User: The target is a HutD-family protein from Alphaproteobacteria.

Target sequence: MSIRHLPASDYVTLPWKNGTGSTDEVCLLPEEATRDAFEVRVSRATIAEPGLFSAFAGVERTITLIEGAALSLDFGTHRAELAPLQPYTFDSGLTPHGNPTSGPVRVLNVMAARNAWKLGPARILTRGEHIETAQEEMIVLFAVRGGCEIAGSSQTVSLQEGDSALLDEHAFVGLLADAAVLAVPLKRGQVRD

Starting minibinder: MLEELAELLIRHGLFTAEQFEMLREFREAYDAYRASDEKSPEAEADARRRLEALKEAVSKNEE

A model of the two together, with the target as the first chain:
């Protein structure tokens, strides 16, 4: 499949162990993966209270603030201040203290096990464009605001606000006016001849 | 028809709400046409009609 539609209505909501938030599981790869053993995990989380992030050894994470005003991540040795729609990538083996300093936030997480995938530079699309994917590359698309249409070589997919897609071919993307789409590329790192 | 859609998406990368709905209507008709094992002439004509309506709607906004 060259474009996989992941509508928000299909997300599975999982409460956090400490009861201070919840996570919508967008997808786990490969298909048999679990939260404790995955190559790729895409999730949308609501963070209402300060707290430590869980550790995921060997995992890189791109986190993007998609709702709310601000999220502070304190790593001890340094601090990252996340603003809306500014993707930030860090070693998810770390356990930063997250603080939603101006009220509850929602974040979109794209997590990749380094032994399987490498995260590329994330960006926010605010205009339509041609997205090219290389061999062994995949792109996570998430409709942050508004919606978009994705046209591939043999199919099209429509994203409403909150929907996601996995794209592993070139595609053309058209956006509703004032829409914003998060794009996070991943490149497979362990395929050998 | 996908090549024409791709050209529209590149040229008019942002759509009004009405145009976006027409884009969705075309997508649904095109998917129905593509899903047909026999490539129904009626499904093709419906998809073509919707694509042409979208092209017209987009061109009016460029006045």
């Amino acid at each position: 499949m060259s474009i996989r539609h992941l509508p928000a209505s299909d997300y599975v909501t999982l409460p956090w162990k400490n009861g201070t938030g919840s996570t919508d599981e967008v997808c786990l790869l490969p298909e048999e993966a679990t939260r404790d053993a995955f190559e790729v995990r895409v999730s949308r989380a609501t963070i209402a209270e300060p707290g430590l992030f869980s550790a995921f050894a060997g995992v890189e994470r791109t986190i993007t603030l998609i709702e709310g005003a601000a999220l502070s991540l304190d790593f001890g040795t340094h601090r990252a201040e996340l603003a809306p729609l500014q993707p930030y990538t860090f070693d998810s083996g770390l356990t930063p203290h997250g603080n939603p300093t101006s009220g509850p936030v929602r974040v979109l997480n794209v997590m990749a096990a380094r032994n399987a995938w490498k995260l590329g530079p994330a960006r926010i699309l605010t205009r339509g464009e041609h997205i090219e994917t290389a061999q062994e590359e995949m792109i996570v698309l998430f409709a942050v605001r508004g919606g978009c249409e994705i046209a591939g070589s043999s199919q099209t997919v429509s994203l409403q606000e909150g929907d996601s897609a996995l794209l592993d071919e070139h595609a053309f993307v058209g956006l509703l006016a004032d829409a914003a789409v998060l794009a996070v590329p991943l490149k497979r790192g362990q395929v050998r001849d | 028809m996908l090549e024409e859609l791709a050209e529209l998406l590149i040229r008019h990368g942002l759509f009004t709400a009405e145009q976006f709905e027409m884009l969705r209507e075309f997508r649904e008709a095109y998917d129905a046409y593509r899903a047909s094992d026999e490539k129904s002439p009626e499904a093709e004509a419906d998809a073509r009609r919707r694509l042409e309506a979208l092209k017209e709607a987009v061109s009016k906004n460029e006045e």

Every structure and outcome here comes from computation, not from measurement.

Does L23F leave the binder's affinity intact?

Expert: No, predicted affinity drops. Binder position 23, in helix 2, gains an aromatic ring, but neither version docks reliably, so contacts cannot explain the loss.

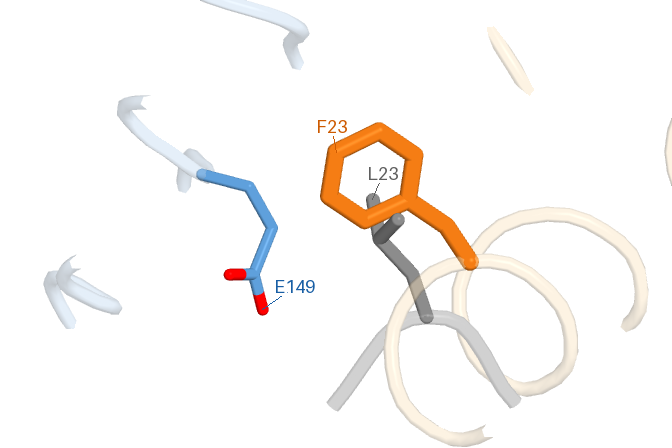
L23F near target Glu149, with the old side chain gray, the new one orange and target residues blue. In every panel, a dashed line is a polar contact in that particular model; the text counts only contacts that most of the models share.

User: Does A6M/F20M bind more strongly than the reference, the best design so far?

Expert: No, modelled binding weakens. Flexible methionines enter both helices, but the binder's placement stays uncertain and neither replacement can be singled out.

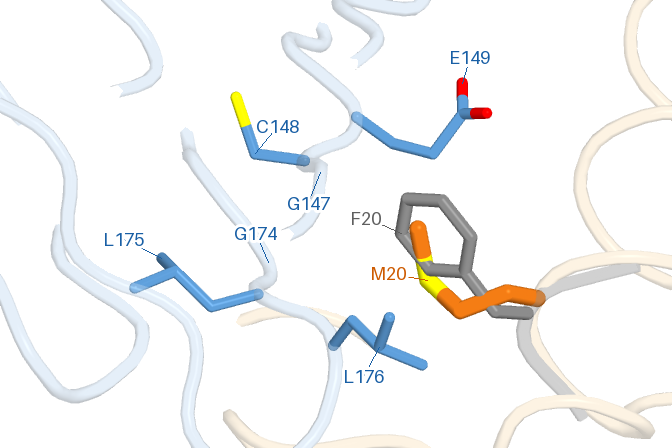
F20M with target Gly147, Cys148 and Leu176.

User: Does F20W favour or disfavour binding?

Expert: It is predicted to do neither. A larger ring in helix 2 leaves the binding mode unresolved.

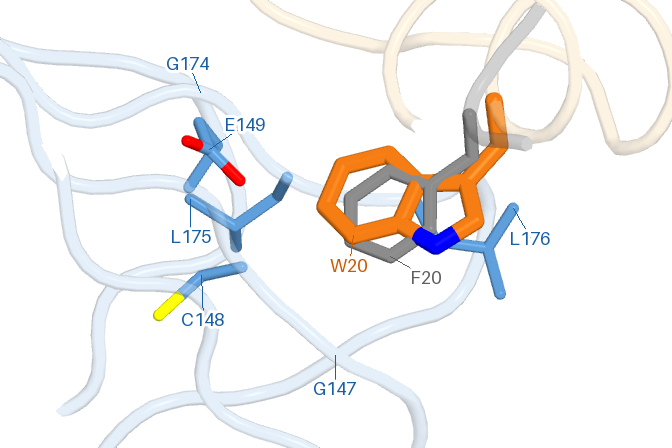
F20W with target Gly147, Cys148 and Leu176.

User: If we introduced A6L/L14S, should we expect improvement?

Expert: No, expect no meaningful change. Helix 1 gains a leucine and the following loop loses one, still without reliable docking. The starting design remains the reference.

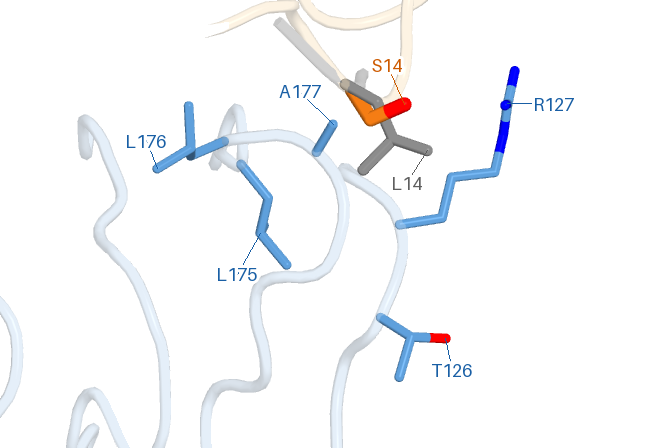
L14S with target Arg127, Leu175 and Ala177.

User: Determine whether binding rises after L2Y/I10G.

Expert: Yes, predicted binding rises, and a defined complex emerges. In helix 1, Tyr2 rests against target Ser154 and Thr156, while Gly10 only grazes target Phe172. The ring may add contact surface and the glycine may relieve crowding, but their effects cannot be separated. This mutant becomes the reference.

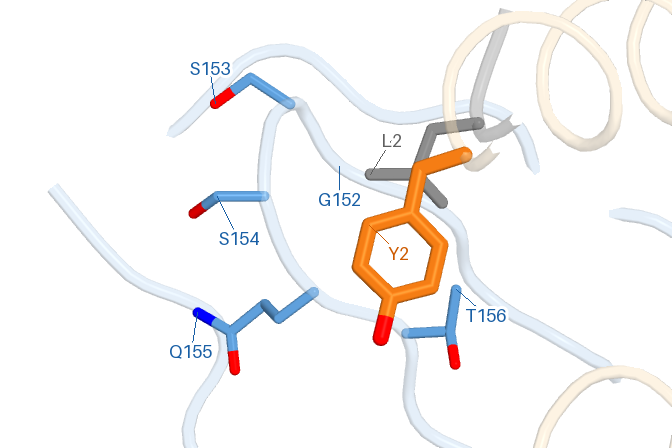
L2Y with target Ser154 and Thr156.

User: Is affinity intact after F15Y?

Expert: No, computed affinity drops. In the binder's loop, Phe15 lies against target Gly174 and forms backbone hydrogen bonds with Leu175 and Ala177. With tyrosine, docking becomes uncertain, perhaps because this snug site accommodates polar atoms poorly.

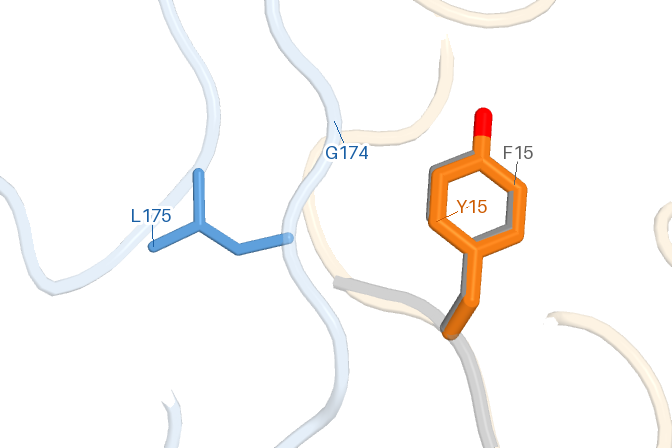
F15Y with target Gly174 and Leu175.

User: Does L23E bring about stronger binding?

Expert: No, predicted binding weakens sharply. Binder Leu23 leans on target Glu149, and the mutant has no dependable placement. Two neighbouring carboxylates would probably repel.

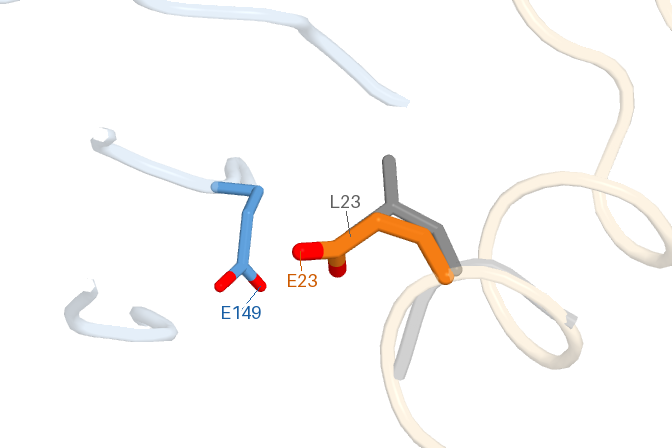
L23E overlaid on the reference pose, beside target Glu149.

User: Comment on whether F20H favours or disfavours binding.

Expert: It strongly disfavours predicted binding. Binder Phe20 nestles against target Gly147, Cys148 and Leu176, whereas histidine yields no settled complex. A smaller, more polar ring probably covers this patch poorly.

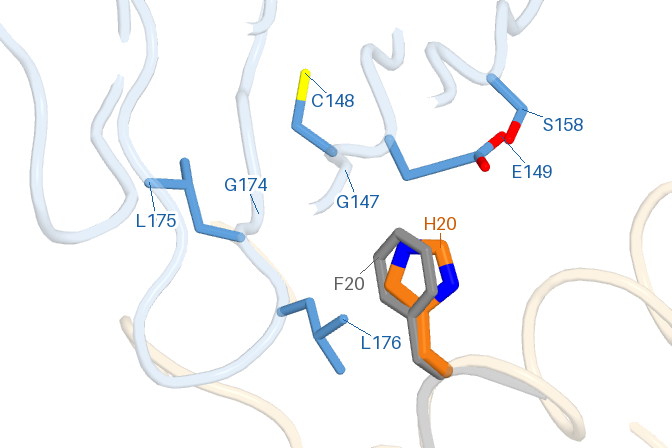
F20H overlaid on the reference pose, with target Gly147, Cys148 and Leu176.

User: Should we expect A6Q to improve the binder?

Expert: Yes, improvement is expected. Ala6 in helix 1 touches target Ala151 and Phe172. Glutamine keeps the Phe172 contact and hydrogen-bonds to the backbone of Gly152. Binder Tyr2 also gains a hydrogen bond there and contact with Gly152 and Ser153, although binder Leu9 leaves target Glu149. The longer polar side chain seems to fasten the helix to this target loop. A6Q joins the reference.

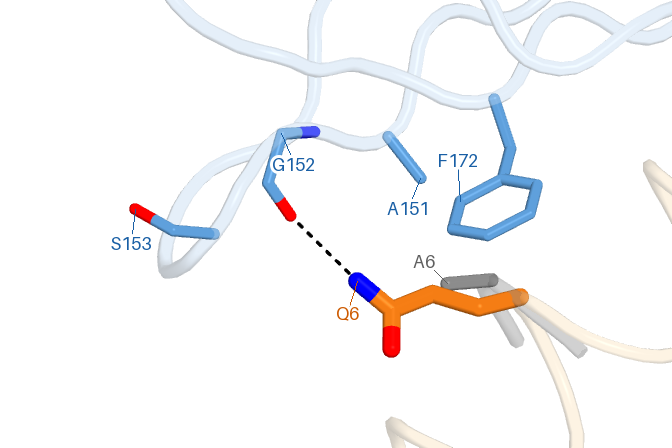
A6Q with target Ala151, Gly152 and Phe172.

User: Does binding rise after Y2H/L9R?

Expert: No, it falls steeply in the prediction, and docking becomes unreliable. Binder Tyr2 lies along target residues 152–154 and Thr156, hydrogen-bonding to the Gly152 and Gln155 backbones. Binder Leu9 covers target Ala151 and Phe172. Histidine may lack the reach, and arginine may suit that nonpolar patch badly; either could be responsible.

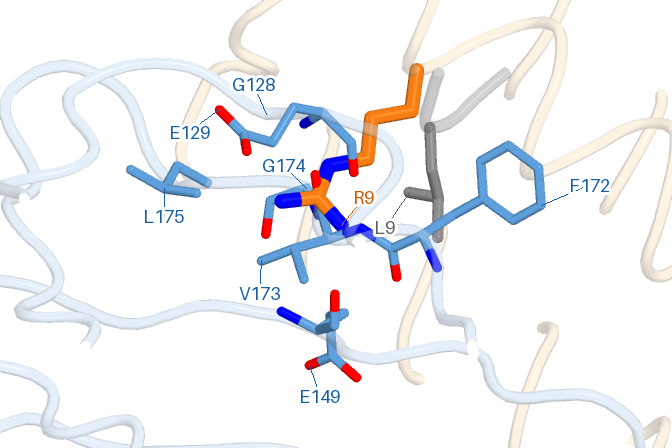
L9R overlaid on the reference pose, with target Glu149, Phe172 and Gly174.

User: Does Y2H/L9T/L14M leave affinity intact?

Expert: No, predicted affinity drops greatly, with no clear binding mode. The same Tyr2 and Leu9 contacts are at stake, plus that of binder Leu14 with target Arg127. Threonine may be too short for the Leu9 patch. Y2H recurs, making it a suspect, but it never appears alone.

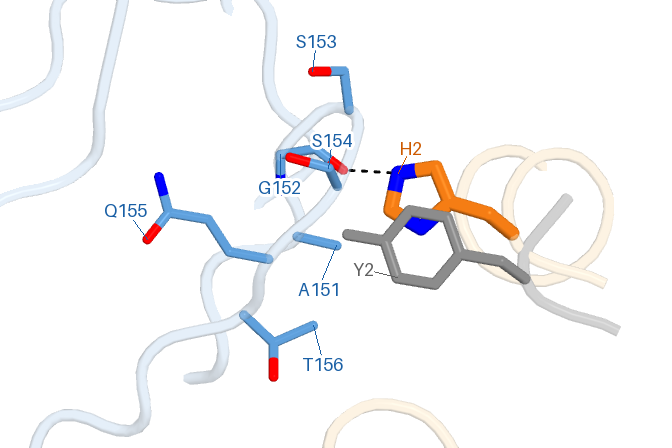
Y2H with target Gly152, Ser154, Gln155 and Thr156.

User: Does Q6E/L14R bind more strongly than the reference?

Expert: No, modelled binding is much weaker, and the placement is uncertain. Unlike Gln6, glutamate ordinarily cannot donate a side-chain hydrogen bond to target Gly152. Arginine at binder position 14 would put positive charge beside target Arg127, where leucine sat. Both are plausible causes.

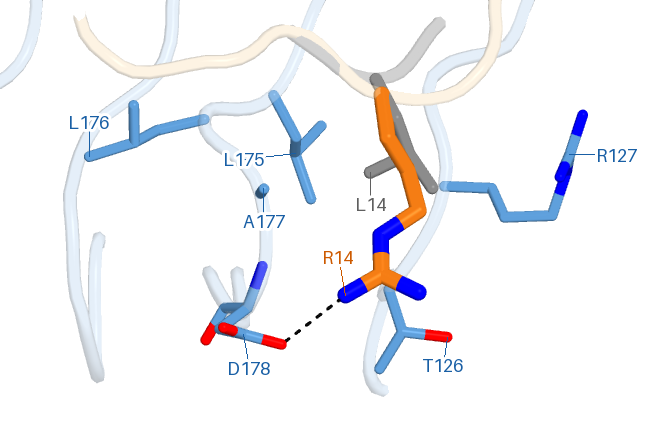
L14R with target Arg127, Leu175 and Ala177.

User: Is G10A/G13F/L14M favourable or unfavourable?

Expert: It is predicted to be unfavourable. Binder Ala10 meets target Phe172 more fully than glycine does, Phe13 contacts Arg127, and position 14 shifts from Arg127 to Ala177. However, Gly13 makes backbone hydrogen bonds to target Gly128 and Leu175, and Phe13 keeps only the former. That loss may outweigh the added packing, though no replacement is isolated.

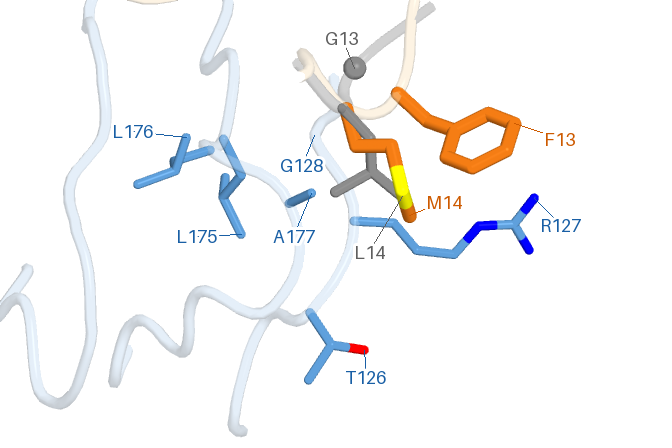
G13F/L14M with target Arg127, Gly128, Leu175 and Ala177.

User: If we introduced G13P, should we expect improvement?

Expert: No, expect a decline. Proline touches target Arg127 and keeps the Gly128 bond, but the Leu175 bond disappears again, and binder Leu14 loses Arg127. Proline has no backbone NH, and since phenylalanine loses the same bond, the loop may need glycine's conformational freedom.

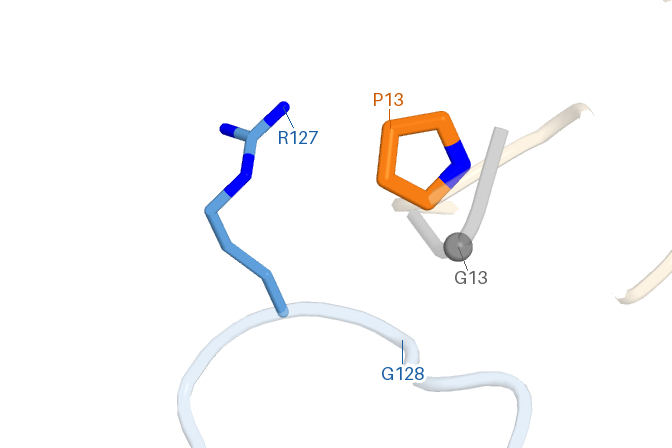
G13P with target Arg127 and Gly128.

User: Determine whether binding rises after F15H.

Expert: No, computed binding falls sharply. Phe15's fit against target Gly174 and its backbone bonds to Leu175 and Ala177 give way to uncertain docking. Together with the tyrosine result, this suggests the site prefers a wholly nonpolar ring.

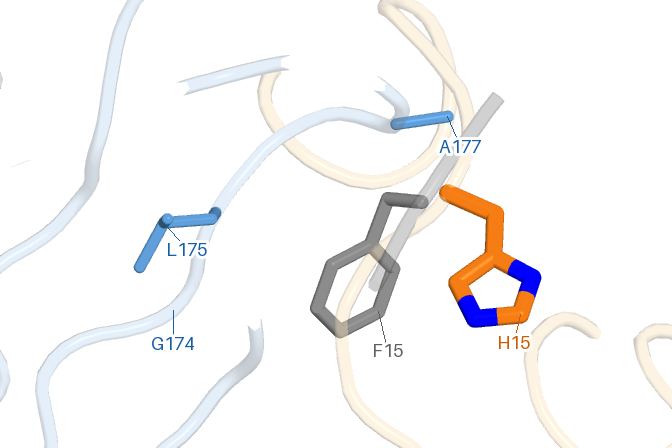
F15H with target Gly174, Leu175 and Ala177.

User: Does D31M leave affinity intact?

Expert: Predicted affinity actually increases. Asp31 in helix 2 just brushes target Thr156, and methionine brushes Ser154 as well. Binder Leu9 also regains target Glu149. These light contacts explain little, though removing negative charge near Glu149 might help. D31M is carried forward.

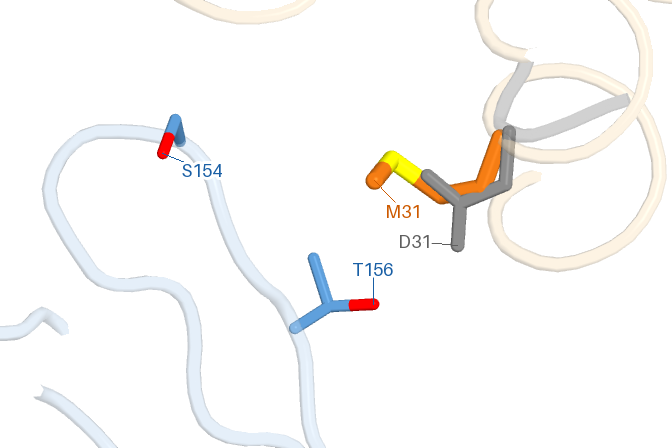
D31M with target Ser154 and Thr156.

User: Does L8I/A17P/R27S bring about stronger binding?

Expert: Yes, stronger binding is predicted. Binder position 8 has no consistent target contact before or after. Pro17, early in helix 2, settles against target Leu176, which alanine only skims. Arg27's salt bridge to target Glu149 and contact with Thr156 become hydrogen bonds from Ser27 to both.

Elsewhere, binder Tyr2 gains packing against target Gln155, and Leu14 against Leu175. Binder Leu9 and Phe20 lose Glu149, and Leu9 also loses Gly174. Proline may steady the helix start and serine may allow a closer fit, but the credit cannot be divided. All three enter the reference.

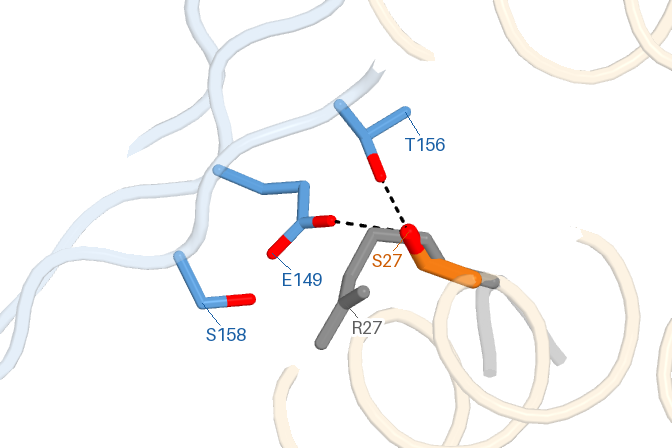
R27S with target Glu149 and Thr156.

User: Comment on whether L9K/P17A/M31Q favours or disfavours binding.

Expert: It heavily disfavours predicted binding, leaving no reliable complex. Lysine brings charge to the patch of target Ala151 and Phe172, alanine gives up proline's fit against Leu176, and glutamine replaces a methionine that only skirts residues 154–156. Every mutant lacking binder Leu9 fares badly, but each carries other replacements.

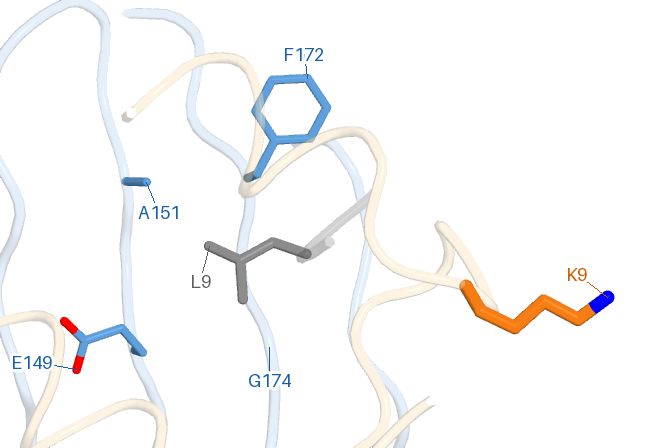
L9K overlaid on the reference pose, with target Ala151 and Phe172.

User: Which design is best overall, and what does this target want?

Expert: The best carries L2Y/A6Q/L8I/I10G/A17P/R27S/D31M. Its predicted binding is far better than the starting design's, with a confidently modelled interface.

Final sequence: MYEELQEILGRHGLFTPEQFEMLREFSEAYMAYRASDEKSPEAEADARRRLEALKEAVSKNEE

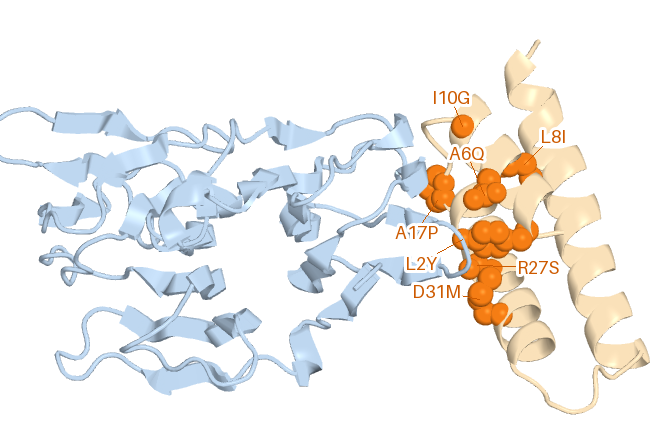
The final complex, with the target pale blue, the binder pale orange and changed side chains as orange spheres.

The predictions favour hydrogen-bond donors that reach the backbone of the target's 152–155 loop: binder Tyr2 to Gly152 and Gln155, Gln6 to Gly152, and the untested Arg34 to Ser154. In the binder's own loop, they favour Gly13 and Phe15, whose backbones pair with target Gly128, Leu175 and Ala177.

Nonpolar binder side chains supply much of the rest: Leu9 on target Ala151 and Phe172, Leu14 on Arg127 and Leu175, Phe15 on Gly174, Pro17 on Leu176, and Phe20 on Gly147, Cys148, Leu175 and Leu176. Beside target Glu149, the favoured design has Leu23 and a small polar Ser27, with uncharged Met31 further along the helix.

The predictions argue against more polar rings at binder position 15, histidine at 20, glutamate or phenylalanine at 23, and proline at 13. Histidine at 2, phenylalanine at 13 and charges at 6, 9 or 14 also look unfavourable, though that evidence comes only from combined replacements.